What a binder needs on a mixed strand-and-loop face of a DUF4362 domain

The site poses a chemical problem of variety. Greasy and aromatic side chains that want cover lie close to acidic groups that want a positive partner, to a lone arginine that wants a negative one, and to loops whose polar backbone needs hydrogen bonds. A small helical binder has to answer all of these at once. The target is a DUF4362 domain-containing protein from Bacillales, and the binder is a 94-residue minibinder. Every structure and outcome below is a computer model's prediction; none has been tested at the bench.

Target sequence: MKKYYVAILICIFFISGCQQNQVTPKITYVSGSVQEDYQPSPEDIVNKHGDITNLETFQIFKDNIDHGESDEIRIVTYTEEGDPMIHELLYDGKLIHSTEDTTRDHFGSGSINSISCESLEAEDKAERTDYYLSGCTNQSNGPLVLVIWK

Starting binder sequence: QELSPEEEVGEAMRRLLEEVYESGDPEKAKRLGEAVYDYYPSRGIILFSNSDLQFMRENPNDERSYRLLSRMLERIQDPEEARQLIEEYERRQQ

The predicted pose of the binder on its target:
Amino acid sequence: MKKYYVAILICIFFISGCQQNQVTPKITYVSGSVQEDYQPSPEDIVNKHGDITNLETFQIFKDNIDHGESDEIRIVTYTEEGDPMIHELLYDGKLIHSTEDTTRDHFGSGSINSISCESLEAEDKAERTDYYLSGCTNQSNGPLVLVIWK
Amino acid sequence: QELSPEEEVGEAMRRLLEEVYESGDPEKAKRLGEAVYDYYPSRGIILFSNSDLQFMRENPNDERSYRLLSRMLERIQDPEEARQLIEEYERRQQ
């Protein structure tokens, strides 16, 4: 009567667990963290823990915004683990379109997020200047773009 | 044996984090996050996307915010940075 159905249900449940025993690609998943390598372009602004390469490209971008001239930059920021986070800024003559790609960051949630903002602002402190976007859709505080130490 | 300066920093940061989140007070959690953002901007912001930082600001008592902030605090190894961060957090009290 019911005993065969109980045994059959257990076997069906273990057969479903057999799909979980496809352990062959586990090592492939570990190497998958390397599959999203990024090599900075010569034009990229590269930020390695406060050591900034191509800072003049960022300064030109600010100057172009101040003069209403379109421009585009890419900021590559490395995490402590060496994972690149990619932040692209496109000024179209009116708005700054920001796309932040953290899909290679193993500590973070990993996402691609886009927002449009009215201005690039600076907060000058004694030891550094913080650059952030302002006037952004759906955010009272704009994203921090770059910190430049004095 | 004596604790190294790095071990003393780690213990102090762990106690601060536990005090804030065990209190269940969302204002303390928000204040700690703000102190980290203001004091340790290049490393804190670089280690987290702006989306993760926004999540922590909007959801200070969420388990995800705790995990994100905890990982940042575990990487502080300079005793002077840790001391200044604790002072910044304490300065933001009402």

On the target, strands contribute Thr77, Thr79, Met85, Glu100, Arg128, Val147 and Trp149, among others. Loops contribute Glu80, Glu81, Asp105, Phe107, Ser109, Asn141, Pro143 and Leu144. In each trial, mutations are made in the binder and the result is compared with the parent, the best design so far. The first parent is the starting binder, which the model cannot place on the target with confidence.

Trial 1. What happens with p.Pro41Leu/p.Ile46Val/p.Asn50Gln, which alters helix 2, the loop after it and helix 3?

Result: The predicted effect is strongly positive, and the triple mutant becomes the parent. A confident pose now exists. Binder Leu41 packs against target Arg128 and Val147, and Val46 packs on Thr77 while pairing backbone to backbone with Glu80. Gln50 packs on Pro143 and Leu144, its side chain hydrogen-bonds to the backbone of Leu144, and its own backbone bonds to Glu100. With no earlier pose to compare, the gain belongs to the three mutations together.

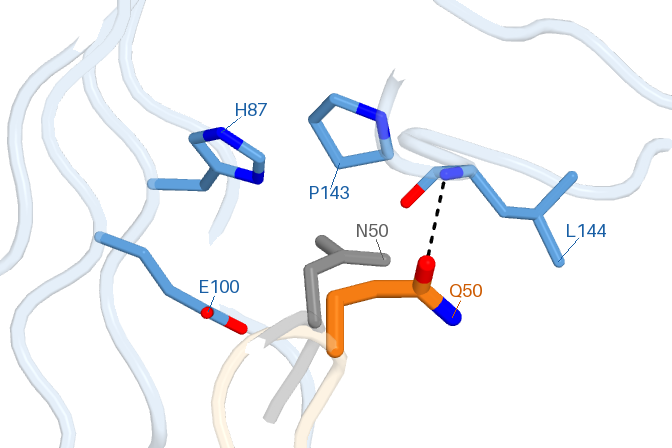
Close-up of p.Asn50Gln, with the old side chain in gray, the new one in orange and target residues His87, Glu100, Pro143 and Leu144 in blue. Here and below, any dashes link polar atoms that lie close in one sampled model; only those that persist from model to model count as bonds in the text.

Trial 2. What does p.Ser49Gly/p.Arg57Glu/p.Arg67Phe/p.Met72Gln do, with one change in the loop, one in helix 3 and two in helix 4?

Result: Predicted binding is greatly reduced, and the parent stays. The confident pose is lost. In the parent, Ser49 packs on target Thr102, Arg57 on Asn141 and Met72 on Phe107, while Arg67 has no steady contact. Replacing Met72 with a more polar glutamine probably suits the aromatic Phe107 less well, but the four mutations cannot be separated.

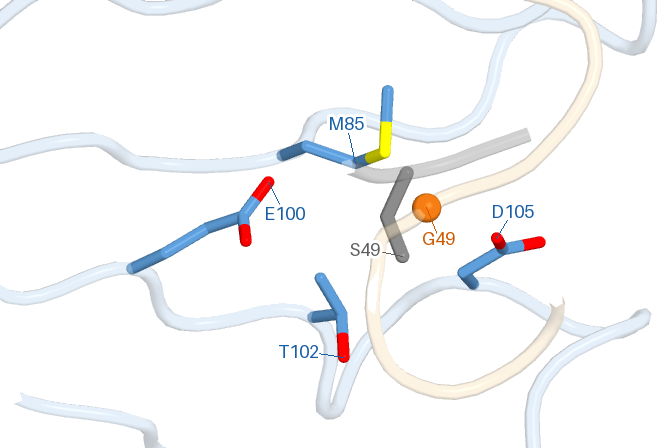
Close-up of p.Ser49Gly, with target residues Met85, Glu100, Thr102 and Asp105.

Trial 3. What follows from p.Arg64Glu, a reversal of charge in helix 4?

Result: The mutant is superior by the score and becomes the parent. Arg64 both hydrogen-bonds to target Ser109 and packs on it; Glu64 keeps only the hydrogen bond. On contacts alone this looks like a small loss, so they do not explain the gain.

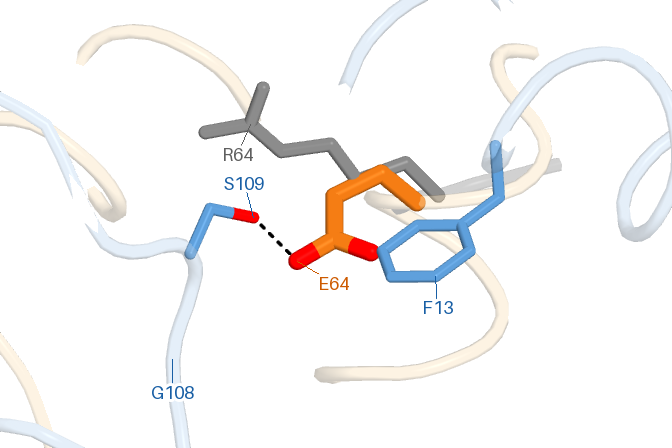
Close-up of p.Arg64Glu, the old binder laid onto the new pose, with target residues Phe13, Gly108 and Ser109.

Trial 4. How does the parent respond to p.Ser42Asp/p.Phe48Leu/p.Glu63Leu/p.Arg75Val, spread over helix 2, the loop and helix 4?

Result: The quadruple mutant is expected to be a stronger binder, and it becomes the parent. Ser42 makes only slight contact with Arg128 and Trp149, whereas Asp42 forms a salt bridge with Arg128, a natural match of opposite charges. Leu48 still packs on Phe107, as Phe48 does, and residue 63 has no steady contact either way. Val75 keeps the packing on Phe107 but gives up Arg75's salt bridges to Glu80 and Glu81. The pose also shifts, bringing Leu41 onto Leu144 and Val46 onto Thr79, so no single mutation can claim the gain.

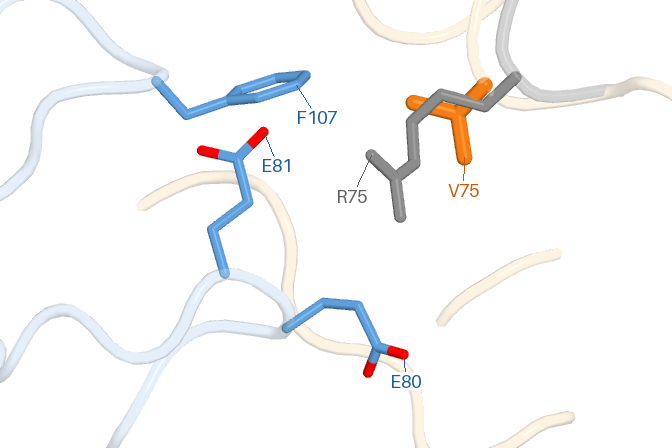
Close-up of p.Arg75Val, with target residues Glu80, Glu81 and Phe107.

Trial 5. What does p.Leu41Ala, a trimming of one side chain in helix 2, change?

Result: Predicted binding is reduced, and the parent stays. Leu41 packs on target Arg128 and Leu144, while Ala41 only grazes Arg128 and Trp149. The smaller side chain probably leaves this patch poorly covered. Packing is also lost further away, from Val46 to Thr79, Leu47 to Phe107 and Arg57 to Asn141.

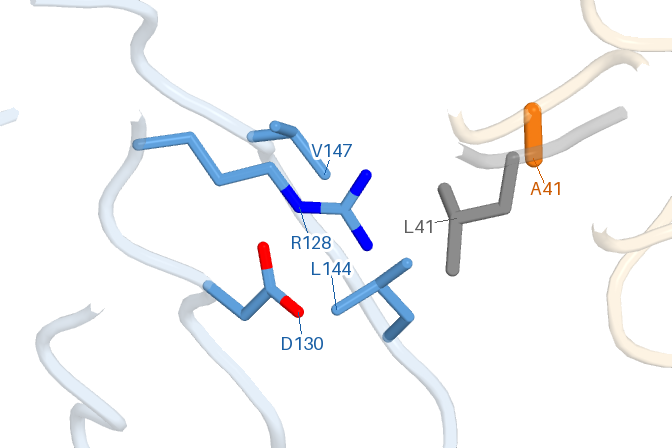
Close-up of p.Leu41Ala, with target residues Arg128, Asp130, Leu144 and Val147.

Trial 6. Can the binder take p.Leu47Val/p.Gln50Tyr/p.Asp52Leu/p.Leu68Thr, which touches the loop, helix 3 twice and helix 4?

Result: The predicted effect is strongly negative; the parent is retained. No confident placement remains. The parent's Leu47 packs on Glu80 and Phe107, Gln50 holds the Glu100, Pro143 and Leu144 area, Asp52 hydrogen-bonds to Ser109, and Leu68 packs on Gly108. Leucine at 52 cannot replace the hydrogen bonds of aspartate's side chain, a likely part of the trouble, though the four changes are not isolated.

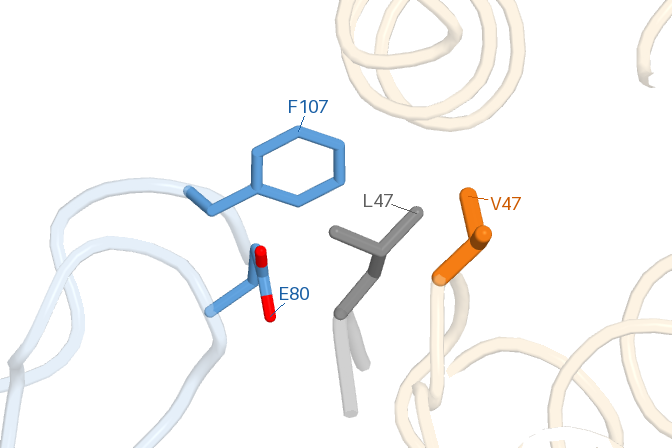
Close-up of p.Leu47Val, the variant laid onto the earlier design's pose, with target residues Glu80 and Phe107.

Trial 7. What is the effect of p.Asp42Gln/p.Gln50Glu/p.Leu68Gly, one mutation in each of helices 2, 3 and 4?

Result: The triple mutant is far inferior by the score, so the parent stands. Its pose is no longer confident. Asp42 has a salt bridge with target Arg128 that a neutral glutamine cannot form, which may contribute. Gln50's contacts around Leu144 and Leu68's packing on Gly108 are at stake too, and the trial does not say which change matters most.

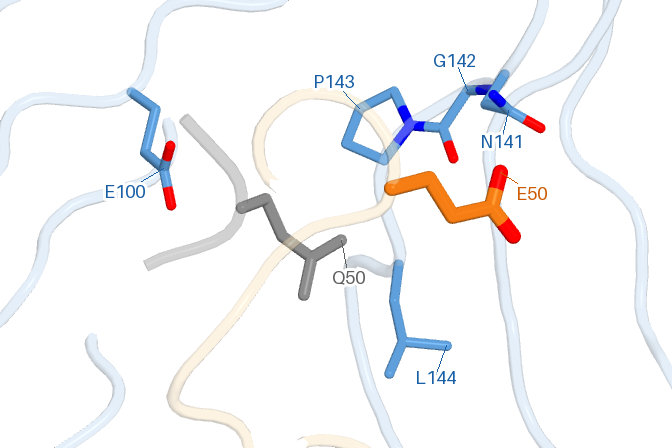
Close-up of p.Gln50Glu, the variant laid onto the earlier design's pose, with target residues Glu100, Asn141, Gly142, Pro143 and Leu144.

Trial 8. What comes of p.Gln50Leu/p.Arg71Ala/p.Met72Glu, one change in helix 3 and two neighbors in helix 4?

Result: This is expected to be a much weaker binder, and the parent is kept. Again the model finds no pose it trusts. Gln50 hydrogen-bonds to the backbone of Leu144 through its side chain, which leucine cannot do. Arg71 bonds to the backbone of His106 and Phe107 and packs on Phe107, where Met72 packs as well. The lost polar group at 50 is one plausible cause among three.

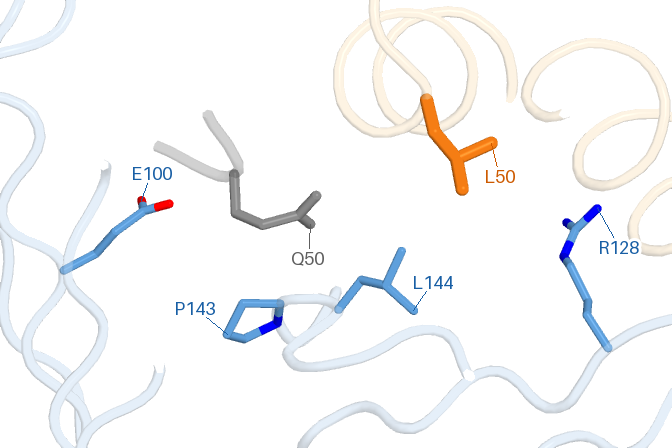
Close-up of p.Gln50Leu, the variant laid onto the earlier design's pose, with target residues Glu100, Arg128, Pro143 and Leu144.

Trial 9. What does p.Val75Arg, a single change in helix 4, do to the current parent?

Result: Predicted binding is improved, and this mutant becomes the parent. Val75 packs on Phe107; Arg75 gives that up for a salt bridge with target Glu81. Opposite charges probably make the better match beside this acidic pair, although the pose shifts as well. The mutation restores the starting residue, which suggests that the gain in trial 4 did not depend on valine here.

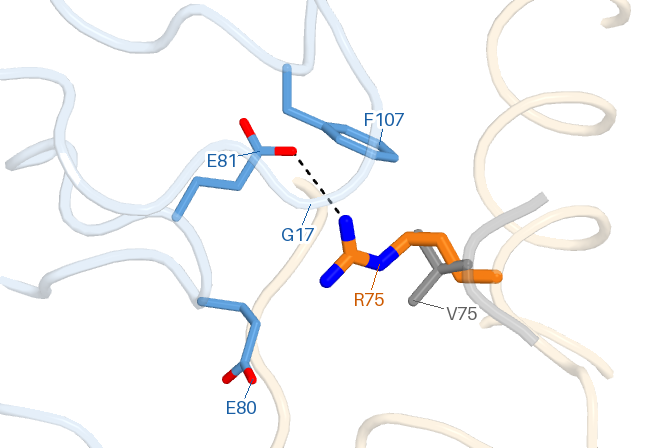
Close-up of p.Val75Arg, with target residues Gly17, Glu80, Glu81 and Phe107.

Trial 10. How does p.Val46Phe/p.Glu64Arg/p.Arg71Tyr fare, with one mutation in the loop and two in helix 4?

Result: The predicted effect is negative, and heavily so; the parent stays. Confidence in the pose disappears. Val46 packs on Thr77 and Thr79 and pairs by backbone with Glu80, Glu64 hydrogen-bonds to Ser109, and Arg71 serves Phe107. Phenylalanine is much bulkier than valine and may not fit against the strand, but the other two mutations could share the blame.

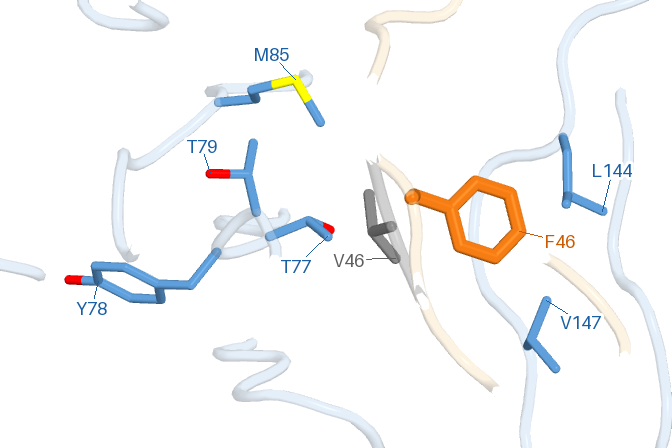
Close-up of p.Val46Phe, the variant laid onto the earlier design's pose, with target residues Thr77, Tyr78, Thr79, Met85, Leu144 and Val147.

Trial 11. What happens with p.Ser51Glu/p.Arg57Leu/p.Glu64Lys, two changes in helix 3 and one in helix 4?

Result: Predicted binding is much reduced, so the parent is unchanged. Ser51 hydrogen-bonds to target Glu100 and Asn113. Glu51 keeps its backbone bond to Glu100 and finds Ser111, but sets a negative charge near that of Glu100, a likely source of strain. Leu57 loses the packing on Asn141, while Lys64 keeps the bond to Ser109. Arg75 gains Glu80 and Leu41 gains Val147, yet Val46 leaves Thr79 and Leu47 leaves Phe107.

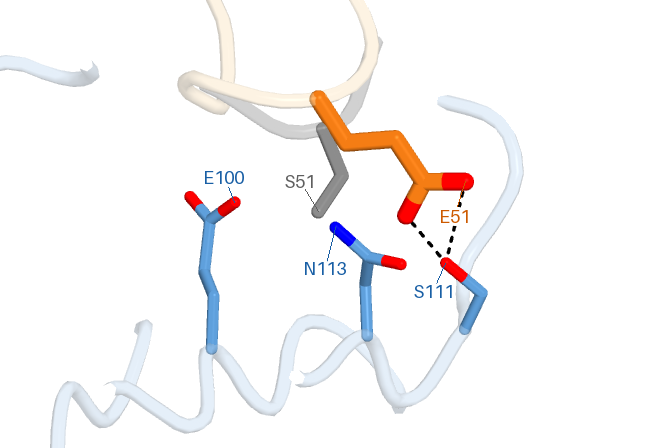
Close-up of p.Ser51Glu from the triple mutant, with target residues Glu100, Ser111 and Asn113.

Trial 12. What if the loop residue is stripped of its side chain, as in p.Val46Gly?

Result: The mutant is far inferior by the score, and the parent stays. Gly46 keeps the backbone pairing with Glu80 but loses the packing on Thr77 and Thr79, and Leu47 no longer packs on Glu80. The backbone bond alone is apparently not enough; the valine side chain seems to matter.

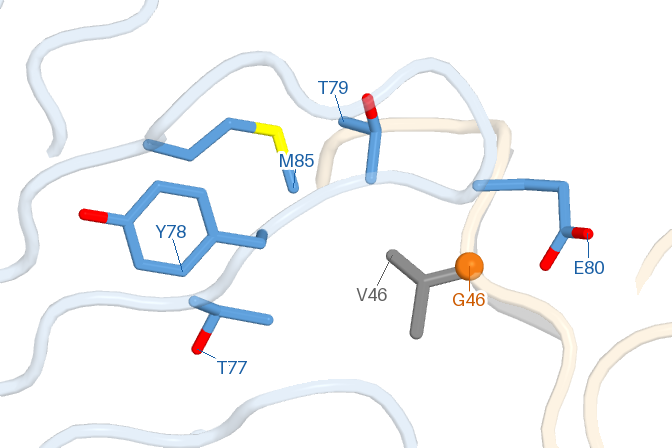
Close-up of p.Val46Gly, with target residues Thr77, Tyr78, Thr79, Glu80 and Met85.

Trial 13. Does p.Leu41Val, a modest trim in helix 2, matter?

Result: Predicted binding is essentially unchanged, and the parent is kept. Val41 gives up the packing on Arg128 but stays on Leu144. Valine is still greasy and larger than alanine, which may be why it holds up where alanine does not.

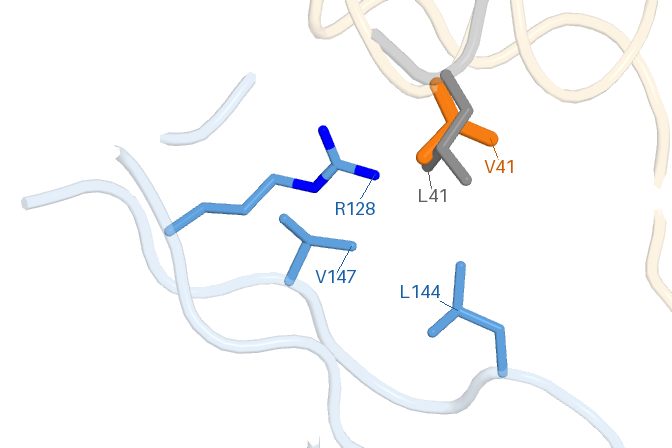
Close-up of p.Leu41Val, with target residues Arg128, Leu144 and Val147.

Trial 14. What does p.Asp52Thr do in helix 3, where it removes a negative charge?

Result: This is expected to be a far weaker binder, and the parent stays. Asp52 sits close to the like-charged Asp105 of the target, so removing its charge might seem helpful. But its side chain also hydrogen-bonds to the backbone of Ser109, and Thr52 makes no steady contact. That lost bond probably outweighs the relief. The pose shifts too, and Gln50 loses its bond to Leu144 and Arg57 its packing on Asn141.

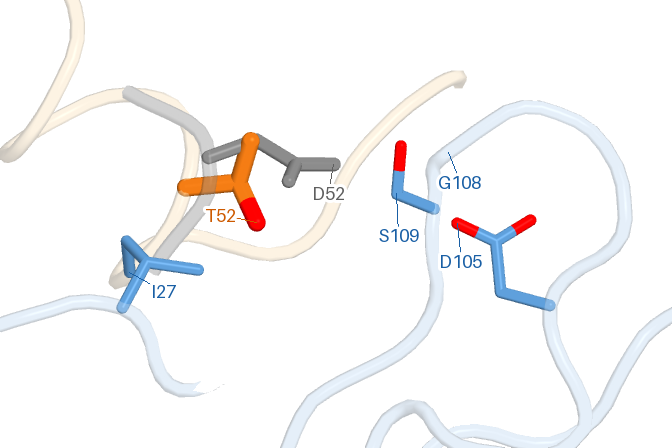
Close-up of p.Asp52Thr, with target residues Ile27, Asp105, Gly108 and Ser109.

Trial 15. What is the outcome of p.Arg71Gln, which swaps a charged side chain in helix 4 for a neutral one?

Result: The score barely distinguishes the two designs, and the parent remains. Gln71 loses the hydrogen bond to the backbone of Phe107 but still packs on that ring, and Leu68 now packs there as well. The retained and added packing may make up for the lost bond.

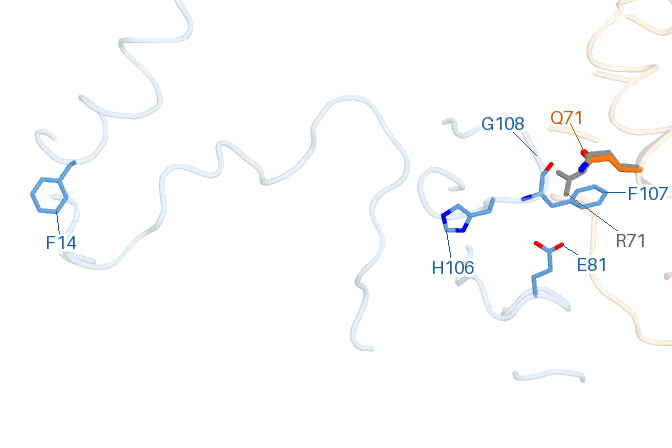
Close-up of p.Arg71Gln, with target residues Phe14, Glu81, His106, Phe107 and Gly108.

Trial 16. What does p.Ser51Glu do in helix 3 when made alone?

Result: The predicted effect is strongly negative, and the parent stays. Glu51 keeps the backbone bond to Glu100 and gains Ser111, but loses Ser51's bond to Asn113. The pose shifts: Asp38 reaches Arg128 and Leu41 reaches Val147 and Trp149, while Val46, Leu47 and Arg57 lose packing on Thr79, Phe107 and Asn141. A larger, negative side chain seems poorly suited beside Glu100, and this mutation is harmful without the partners it has in trial 11.

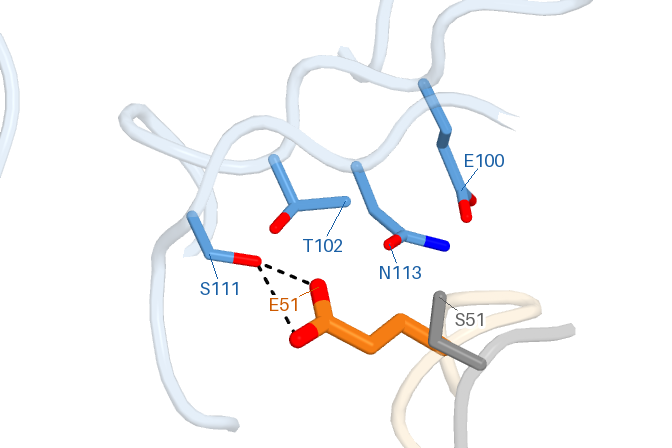
Close-up of p.Ser51Glu made alone, with target residues Glu100, Thr102, Ser111 and Asn113.

The best design overall is the parent set in trial 9. It differs from the starting binder by p.Pro41Leu/p.Ser42Asp/p.Ile46Val/p.Phe48Leu/p.Asn50Gln/p.Glu63Leu/p.Arg64Glu, and its predicted interface is confident.

Final binder sequence: QELSPEEEVGEAMRRLLEEVYESGDPEKAKRLGEAVYDYYLDRGIVLLSQSDLQFMRENPNDLESYRLLSRMLERIQDPEEARQLIEEYERRQQ

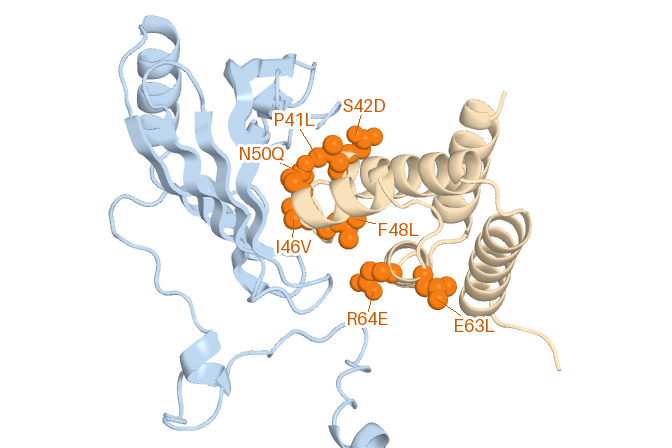
The whole final complex, target in pale blue and binder in pale orange, with the side chains that differ from the start as orange spheres.

What does this target want from a binder? The predictions favor a mid-sized greasy side chain at 41, where leucine and valine score alike and alanine falls behind, and valine at 46, where glycine is much worse. In helix 3 they favor a small serine at 51, near Glu100, and an aspartate at 52 for the backbone of Ser109; glutamate at 51 and threonine at 52 are each costly alone. At 75, arginine beats valine by answering the acidic Glu81. At 64, glutamate beats arginine, for reasons the contacts leave open.

Other lessons are softer, because the mutations came in groups. Asp42 facing Arg128, Gln50 by Leu144, and Leu47, Leu68 and Met72 around Phe107 and Gly108 all look worth keeping, but no trial isolates them. Arg71 can become glutamine at no clear cost, so its hydrogen bond seems dispensable. The things to avoid are added negative charge beside Glu100, lost side-chain packing on the Thr77 and Thr79 strand, and lost hydrogen bonding to the Ser109 loop.